# Mutations at the interface of an antibody Fv with UPF0125 protein GCN78_16645

The target was UPF0125 protein GCN78_16645 from Pseudomonadota.

Target sequence: MAEADIAVQVCYALPDSAFLRSLHVPAGTTIEQAVAQSGLLQAVPGIDLAVNMVGIYGKRKPLDTVLRQHDRVEVYRPLQADPKEARRRRASGKPAKG

Starting Fv, numbered sequentially along each chain: VH: EVQLVQSGAEVKKPGSSVKVSCKASGGEKDNPSVSWVRQAPGQGLEWMGVIATMFGMTNYAQKFQGRVTITADESTSTAYMELSSLRSEDTAVYYCARDDFISSWDFIIYWGQGTLVTVSS VL: NFMLTQPHSVSESPGKTVTISCTRSSGDIDYYYVQWYQQRPGSAPTTVIYESDKRPSGVPDRFSGSIDSSSNSASLTISGLKTEDEADYYCQSYDVTYPQHVFGGGTKLTVL

Here is the predicted structure of the unmutated complex.
Amino acid sequence: MAEADIAVQVCYALPDSAFLRSLHVPAGTTIEQAVAQSGLLQAVPGIDLAVNMVGIYGKRKPLDTVLRQHDRVEVYRPLQADPKEARRRRASGKPAKG
Amino acid sequence: EVQLVQSGAEVKKPGSSVKVSCKASGGEKDNPSVSWVRQAPGQGLEWMGVIATMFGMTNYAQKFQGRVTITADESTSTAYMELSSLRSEDTAVYYCARDDFISSWDFIIYWGQGTLVTVSS
Amino acid sequence: NFMLTQPHSVSESPGKTVTISCTRSSGDIDYYYVQWYQQRPGSAPTTVIYESDKRPSGVPDRFSGSIDSSSNSASLTISGLKTEDEADYYCQSYDVTYPQHVFGGGTKLTVL
């Protein structure tokens, strides 16, 4: 049902490769639905949307966010810093979110 | 922590091309996006385009479509911006700006020192 | 296309507080993050606010950013003004119609 289809993208960057897919999806499609339709979860089985944050053009969004035309959905890697490094960063007062 | 060092100033004739480089050092080796921004004398900042290097994707501002080419060499951590068919109004300082395209909790943009390009006959 | 409108200039005395506005002409200001850049004369820009309200390491806590959805604007507030804060300030957001970064026109801050 493509009345008011929108063009969106889904991406995930790996250390030495990248996933990027362009989709046409119905108006009302959410981030979670677009990720599922993109094939990303099959291509990168380690992604868990309960753990991996998502966003649109760098701003983090809930999975049920309704997409707009030309949105690029980004699935983010977990923080690279181990728990000790993240704790140390917060203790130093640097602007980090953990 | 990330430092961006750009190539030196250039003087160009109308109708020629210029290619400015931007080498990154320090910081994490994430999947960066490198934007190019210019500033004509006495004017504000104007975005030209971006490369998301791991995706092999570029996006150019409409104004520069067809005249700008942005590339990257991952092996040297260097991005390039080439602007063709130069005109006098292309005289500006050209900046590279790098962000971490892959989500971290810190989406901080780092700027290069700028490269003056002067277009005169 | 949308615009980010900033006042052309603002001025204030040392020790006082100034707020620089950045109003988005169309689309929701809160849908994308807003960044703020400081550019001192003769220098490259530096980031003073990212993710709308966060400070990079090394930026004093007297710099703060905020969003007001009702006026569709972002604000940079600088308290305890110092003469070293005299600079041009630019806001930046994202254009949803043609994906690109958009800068405000810039605000020249004069400290007495």

All structures and effects described here were predicted by a model, not measured, and real binding may differ.

## Heavy-chain loops and light CDR2 and CDR3

The first mutant combined heavy p.Lys29Ser/p.Ser103Leu/p.Asp106Thr. The original residues had no assignable contacts, because the starting Fv could not be placed reliably on the target. Computed binding went up, and this mutant became the template. Heavy Thr106 lay against target Tyr57 and Gly58 and hydrogen-bonded to the Tyr57 backbone, heavy Leu103 grazed target Gly58 and Arg60, and heavy Ser29 had no lasting contact. A small, neutral hydroxyl side chain may suit this backbone better than a carboxylate, although no mutation was tested alone.

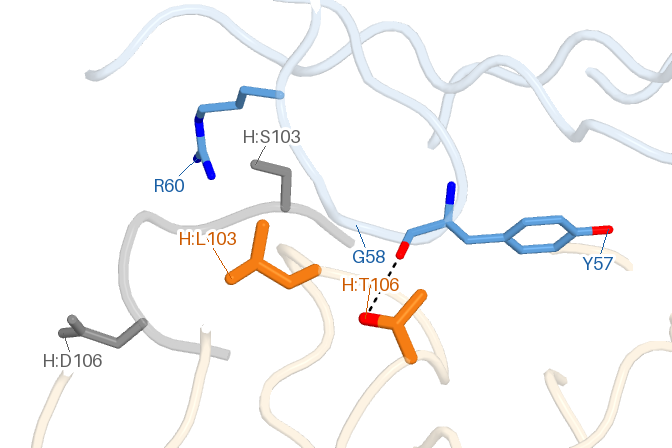
Heavy p.Ser103Leu/p.Asp106Thr near target Tyr57, Gly58 and Arg60, with old side chains in gray (overlaid on the new pose), new ones in orange and target residues in blue. The close-ups each come from a single predicted structure, whose polar contacts are dashed; the text follows the consensus of the predictions, so the two can differ.

Heavy p.Met57Asp with light p.Glu51Trp/p.Thr97Asn replaced a methionine resting on target Leu20 and residues that brushed target Arg60 and His70, respectively. The set was predicted to be deleterious and was dropped. No reliable complex emerged; placing a charge beside a leucine may have contributed.

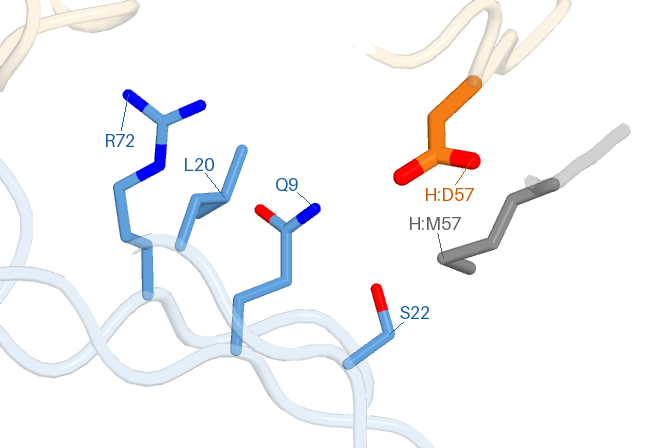
Heavy p.Met57Asp near target Leu20 and Arg72.

Heavy p.Asn31His with light p.Val96Ser changed residues in marginal contact with target Pro15 and with target Gln69 to Asp71, respectively. This mutant was expected to be a stronger binder and became the template. In a shifted pose, heavy His31 met target Ala13 and hydrogen-bonded to the Leu14 backbone, while light Ser96 formed hydrogen bonds with the target Gln69 backbone and, through its own backbone, with His70. These polar contacts plausibly explained the gain.

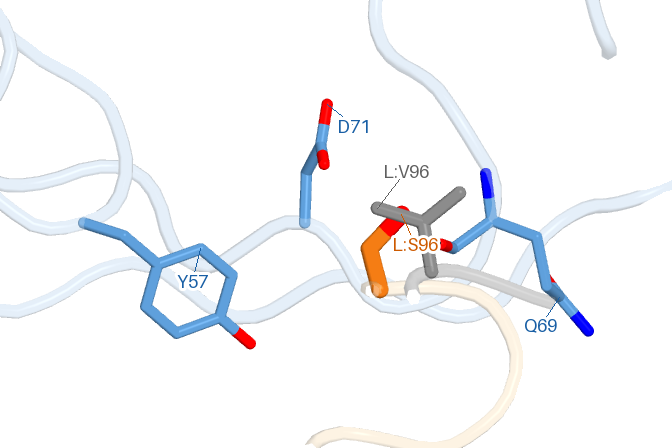
Light p.Val96Ser near target Tyr57, Gln69 and Asp71.

## The aromatic residues around target Tyr57

Heavy p.Leu103Lys came with light p.Tyr31Arg/p.Tyr32Phe/p.Tyr33Ala. The leucine had touched target Tyr12 and Ala13. The tyrosines had covered target Tyr57 to Lys59, Lys61 and Arg68, with light Tyr31 and Tyr32 hydrogen-bonded to target Asp71. Computed binding went down sharply, and no dependable pose remained. Losing aromatic surface while adding positive charge near basic target residues was a likely cause.

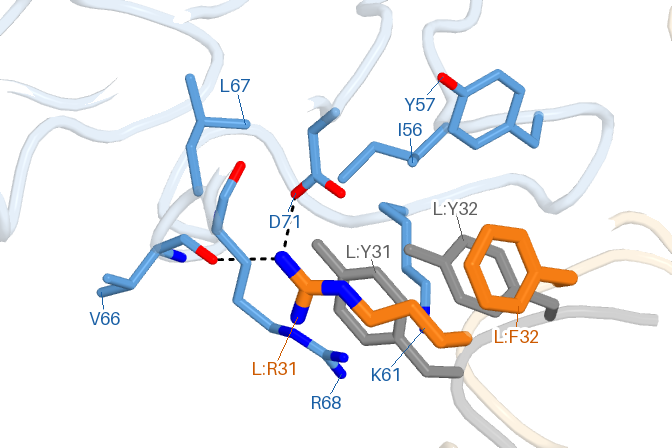
Light p.Tyr31Arg/p.Tyr32Phe near target Tyr57, Lys61, Arg68 and Asp71.

Heavy p.Ser29Asp/p.Phe107Trp with light p.Asp30Ser altered a serine without a steady partner, a phenylalanine lying on target Gly58, and an aspartate whose backbone bonded to target Lys59. The combination was expected to hurt greatly. The Fv could not be positioned with confidence, perhaps because tryptophan was too bulky for the close approach to glycine.

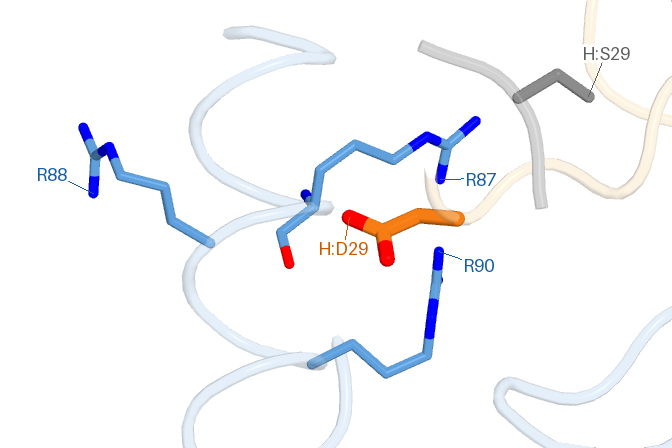
Heavy p.Ser29Asp, overlaid on the template pose, near target Arg87, Arg88 and Arg90.

In heavy p.Met54Leu with light p.Tyr32Pro/p.Tyr94Phe, the methionine had contacted target Ser17. Both tyrosines had leaned on target Tyr57, with light Tyr94 hydrogen-bonded to it and light Tyr32 to target Asp71. The mutant was expected to be a weaker binder. Heavy Leu54 additionally reached target Ala13 and Ala18, and the light Pro32 backbone bonded to target Lys59. However, the hydroxyl bonds vanished and light Tyr31 lost target Lys61, suggesting that proline disturbed the loop.

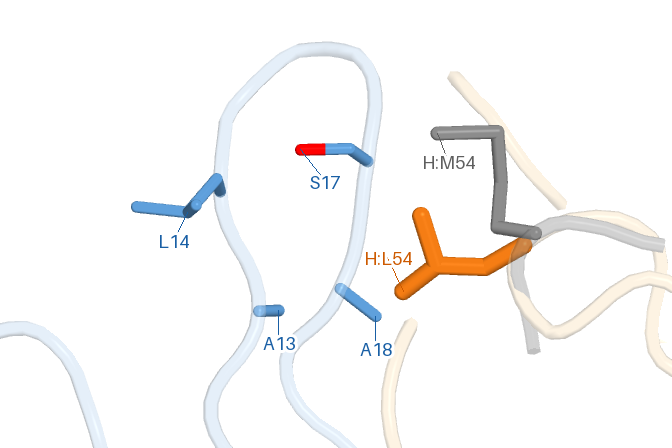
Heavy p.Met54Leu, with the template overlaid on the new pose, near target Ala13, Ser17 and Ala18.

Heavy p.Trp105Val with light p.Asp30Tyr/p.Tyr94Leu changed residues that contacted target Leu79, Lys59 and Tyr57, respectively. It was predicted to be strongly deleterious. Without a trustworthy pose the cause remained uncertain, though smaller aliphatic side chains may have left gaps where the rings had been.

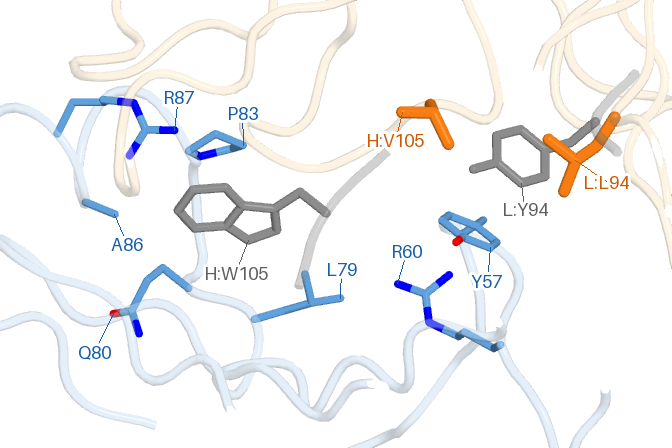
Heavy p.Trp105Val and light p.Tyr94Leu, overlaid on the template pose, near target Tyr57 and Leu79.

## Heavy CDR1 and CDR2 with light CDR1 and CDR3

Heavy p.Ser29Trp/p.Asp30Tyr/p.Phe55Ser was paired with light p.Thr97Ser. Heavy Ser29 had no steady partner, heavy Asp30 skimmed target Pro15 and Arg77, heavy Phe55 covered target Cys11, Ala18 and Leu20, and the light Thr97 backbone bonded to target His70. Computed binding went down. Neither new ring engaged the target and both new serines made only faint contact, so useful interactions were apparently lost without replacement.

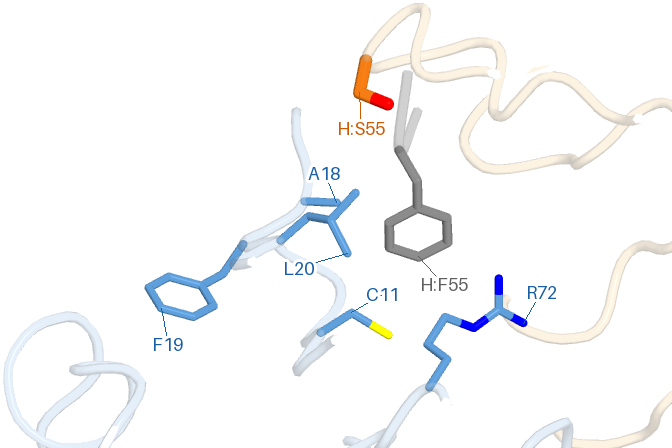
Heavy p.Phe55Ser near target Cys11, Ala18 and Leu20.

Heavy p.Glu28Thr/p.Asp30Asn with light p.Tyr33Asp replaced acidic residues with little or no contact and a tyrosine spanning target Gly58 and Lys59. These mutations were expected to hurt. The new heavy residues stayed unengaged, while light Asp33 formed a salt bridge with target Lys59 but left Gly58. The ion pair may not have repaid the loss of the ring.

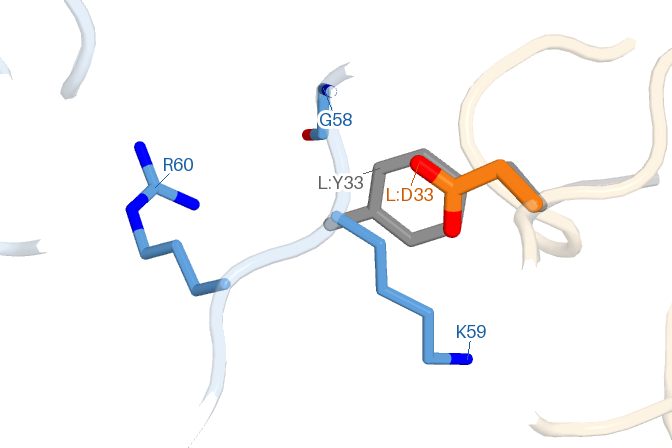
Light p.Tyr33Asp near target Gly58, Lys59 and Arg60.

Light p.Tyr33Asp/p.Tyr94Phe changed that same tyrosine and the one hydrogen-bonded to target Tyr57. A weaker binder was expected. The salt bridge formed again and light Phe94 kept its ring contact without the hydrogen bond. The pose also moved, separating heavy Met54 from target Ser17 and heavy Phe55 from target Leu20; these losses possibly outweighed contacts gained elsewhere.

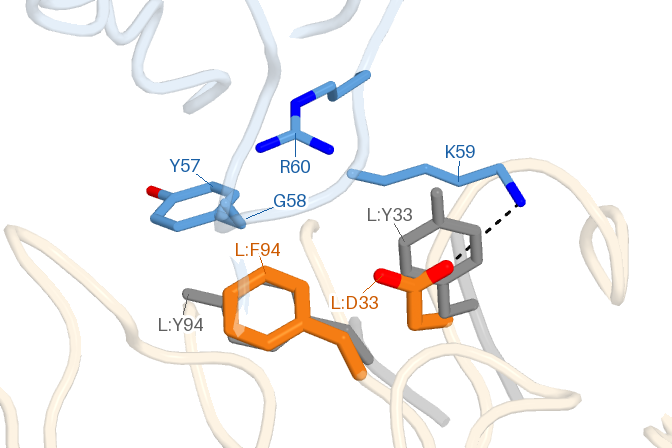
Light p.Tyr33Asp/p.Tyr94Phe near target Tyr57 to Arg60.

Heavy p.His31Val with light p.Asp28Tyr replaced the histidine at target Ala13 and Leu14 and an aspartate salt-bridged to target Arg68. Computed binding went down, and the Fv had no well-defined placement. Neither new side chain could reproduce its predecessor's hydrogen bond or ion pair, which may account for the result.

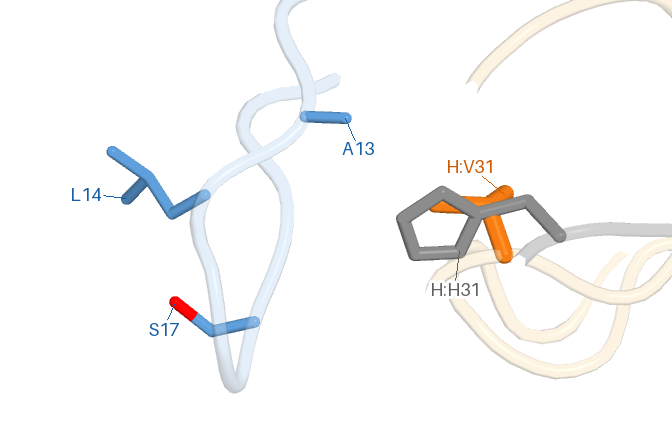
Heavy p.His31Val near target Ala13, Leu14 and Ser17.

Heavy p.Pro32Leu/p.Met54Leu with light p.Tyr32Phe/p.Tyr94Phe changed a proline without stable contacts, the methionine on target Ser17 and the tyrosines on target Tyr57. This mutant was expected to be a much stronger binder and became the template. Heavy Leu54 touched target Ala13 and Ser17, while both phenylalanines and now light Ser96 lay against target Tyr57. Heavy Leu32 stayed unengaged and hydrogen bonds were lost, so contacts explained the large gain poorly. The earlier light Pro32 mutant had shared heavy Leu54 and light Phe94, suggesting that the difference lay in retaining a ring at light 32, replacing heavy Pro32, or both.

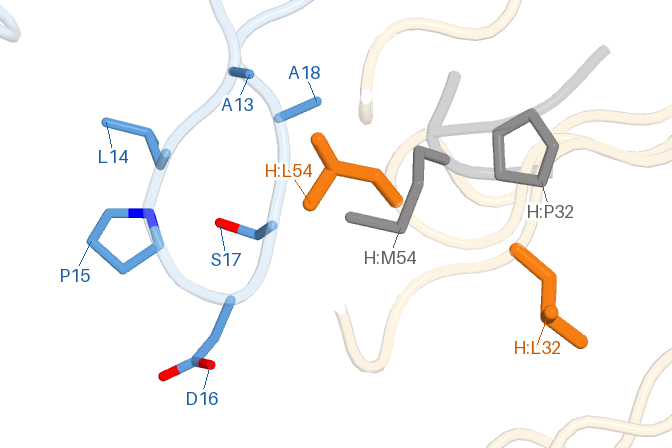
Heavy p.Pro32Leu/p.Met54Leu near target Ala13 to Ala18.

## Heavy CDR3 and the surroundings of target Lys59

Heavy p.Phe101Asn with light p.Tyr33Asp/p.Thr97Ser altered residues resting on target Arg89, on Gly58 and Lys59, and on His70, respectively. Computed binding went down steeply. Light Asp33 paired with target Lys59, but heavy Asn101 and light Ser97 made only glancing contacts, and light Asp30 lost its backbone bond to that lysine. Poorer packing probably outweighed the salt bridge.

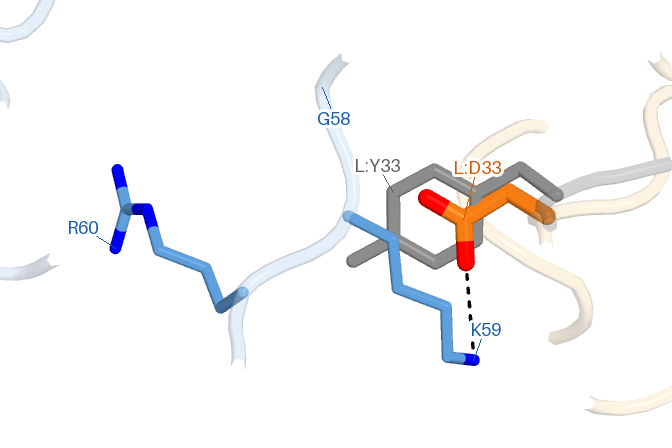
Light p.Tyr33Asp beside target Gly58, Lys59 and Arg60.

Heavy p.Glu28Asn/p.Leu103His/p.Ile109Tyr came with light p.Glu51Thr. Neither glutamate had a steady partner, the leucine grazed target Ala13 and Tyr76, and the isoleucine met target Ser92. The set was predicted to be highly deleterious. None of the new residues held a contact, and heavy Leu54 lost target Ser17. Polar rings may have fitted heavy CDR3 less well than aliphatic side chains.

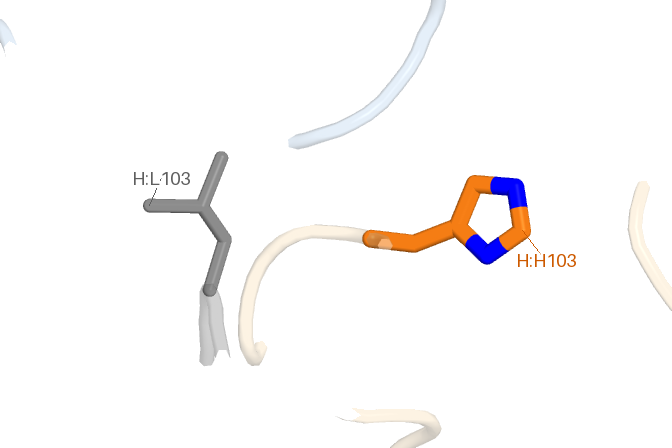
Heavy p.Leu103His, with the template overlaid on the new pose and no target residue near enough to draw.

Heavy p.Phe55Leu with light p.Tyr33Asp/p.Ser52Asp replaced a phenylalanine on target Cys11 and Ala18, the tyrosine on target Gly58 and Lys59, and an unengaged serine. The combination was predicted to be beneficial and became the template. Light Asp33 and Asp52 both formed salt bridges with target Lys59, heavy Thr106 regained its bond to the target Tyr57 backbone, and heavy Leu55 only brushed target Ala18 and Arg72. Since every earlier mutant carrying light Asp33 had fared worse, the second carboxylate may have tipped the balance, although it was not separated from heavy Leu55.

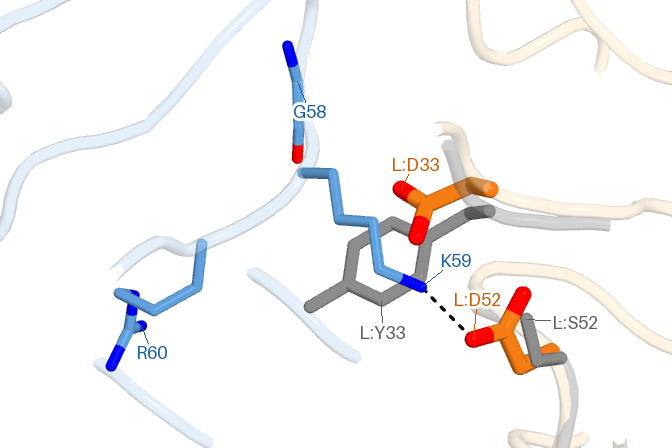
Light p.Tyr33Asp/p.Ser52Asp near target Gly58, Lys59 and Arg60.

## Light-chain acidic residues and heavy-chain packing

Heavy p.Leu54Phe/p.Asp99Ser was combined with light p.Asp33Glu/p.Pro99Tyr. Heavy Leu54 had touched target Ala13 and Ser17, heavy Asp99 lacked a steady partner, light Asp33 paired with target Lys59, and light Pro99 skimmed target Tyr57. A much weaker binder was expected. Heavy Phe54 added target Ala18 and light Tyr99 settled against target Tyr57, but light Glu33 touched the lysine without a salt bridge. That pairing may depend on aspartate's shorter reach.

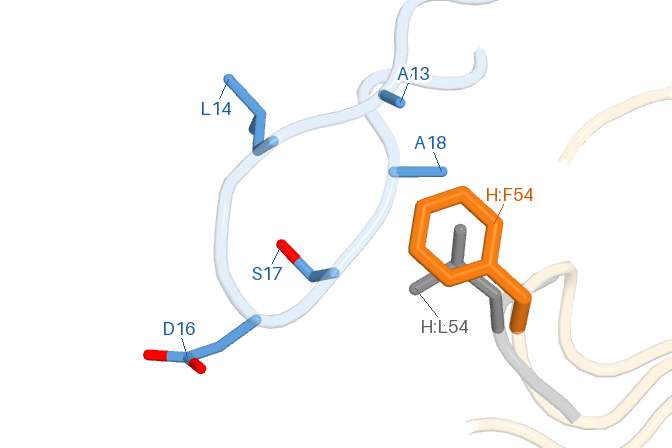
Heavy p.Leu54Phe near target Ala13, Ser17 and Ala18.

Light p.Asp28Trp/p.Glu51Trp replaced the salt-bridge partner of target Arg68 and a glutamate without persistent contact. Computed binding went down markedly. Light Trp51 reached target Arg90, whereas light Trp28 scarcely met target Arg68. Losing the ion pair, and negative charge near a basic surface, was the likely cost.

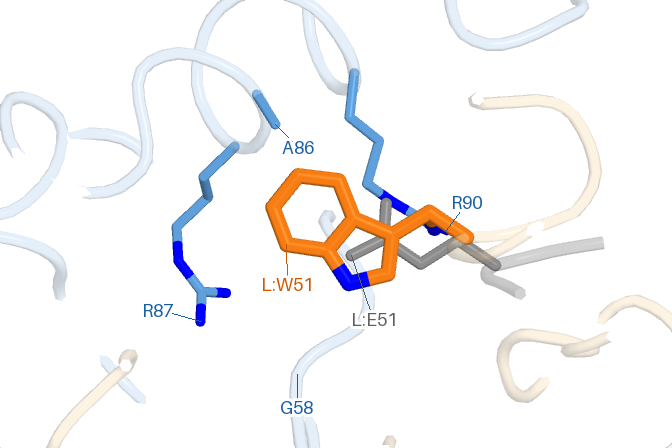
Light p.Glu51Trp near target Gly58, Ala86, Arg87 and Arg90.

Heavy p.Trp105Asp with light p.Asp30Tyr/p.Phe32Gln/p.Glu51Gln changed rings lying on target Tyr57, the aspartate whose backbone bonded to target Lys59, and the same glutamate. The mutations were expected to hurt severely. No credible pose was found, possibly because polar side chains dismantled the aromatic cluster around target Tyr57.

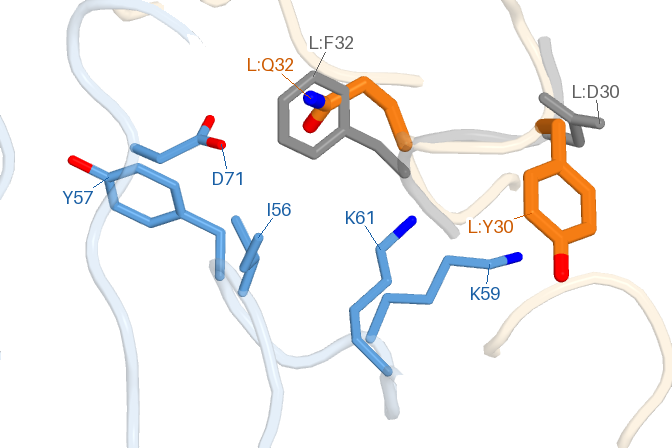
Light p.Asp30Tyr/p.Phe32Gln, overlaid on the template pose, near target Tyr57, Lys59, Lys61 and Asp71.

## The whole interface

The best design carried heavy p.Lys29Ser/p.Asn31His/p.Pro32Leu/p.Met54Leu/p.Phe55Leu/p.Ser103Leu/p.Asp106Thr and light p.Tyr32Phe/p.Tyr33Asp/p.Ser52Asp/p.Tyr94Phe/p.Val96Ser. It had a confidently modelled interface and was expected to be a far stronger binder than the starting Fv.

Final sequence: VH: EVQLVQSGAEVKKPGSSVKVSCKASGGESDHLSVSWVRQAPGQGLEWMGVIATLLGMTNYAQKFQGRVTITADESTSTAYMELSSLRSEDTAVYYCARDDFILSWTFIIYWGQGTLVTVSS VL: NFMLTQPHSVSESPGKTVTISCTRSSGDIDYFDVQWYQQRPGSAPTTVIYEDDKRPSGVPDRFSGSIDSSSNSASLTISGLKTEDEADYYCQSFDSTYPQHVFGGGTKLTVL

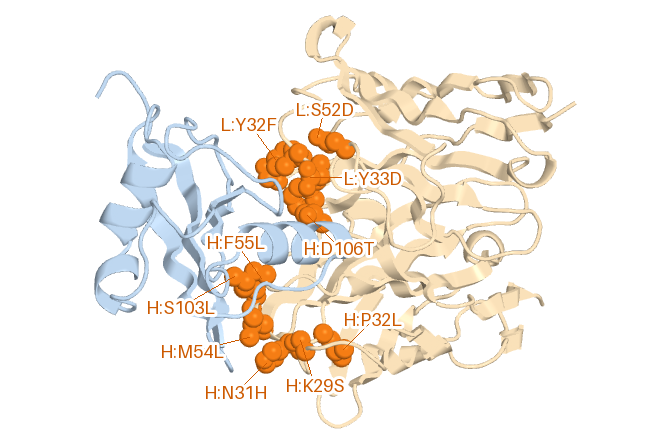
The final complex, with the target in pale blue, the Fv in pale orange and side chains differing from the start as orange spheres.

The predictions favored aromatic packing around target Tyr57 and Gly58, supplied by light Phe32 and Phe94 and heavy Trp105 and Phe107, with heavy Thr106 bonding to the target backbone. They also favored short acidic side chains opposite basic residues: light Asp33 together with Asp52 at target Lys59, and light Asp28 at target Arg68. Light Tyr31 spanned target Lys61, Arg68 and Asp71, and the small polar light Ser96 and Thr97 met target His70. Along target Cys11 to Ser17, the preferred design used aliphatic heavy Leu54, Ile102 and Leu103, with heavy His31 against target Asp16.

Because mutations always came in groups, these preferences remained inferences. The predictions disfavored sets that stripped rings from around target Tyr57, removed or lengthened the salt-bridging aspartates, or put lysine or histidine at heavy 103. Every mutant that introduced tryptophan or tyrosine was also expected to bind more weakly, even where the new ring found a contact.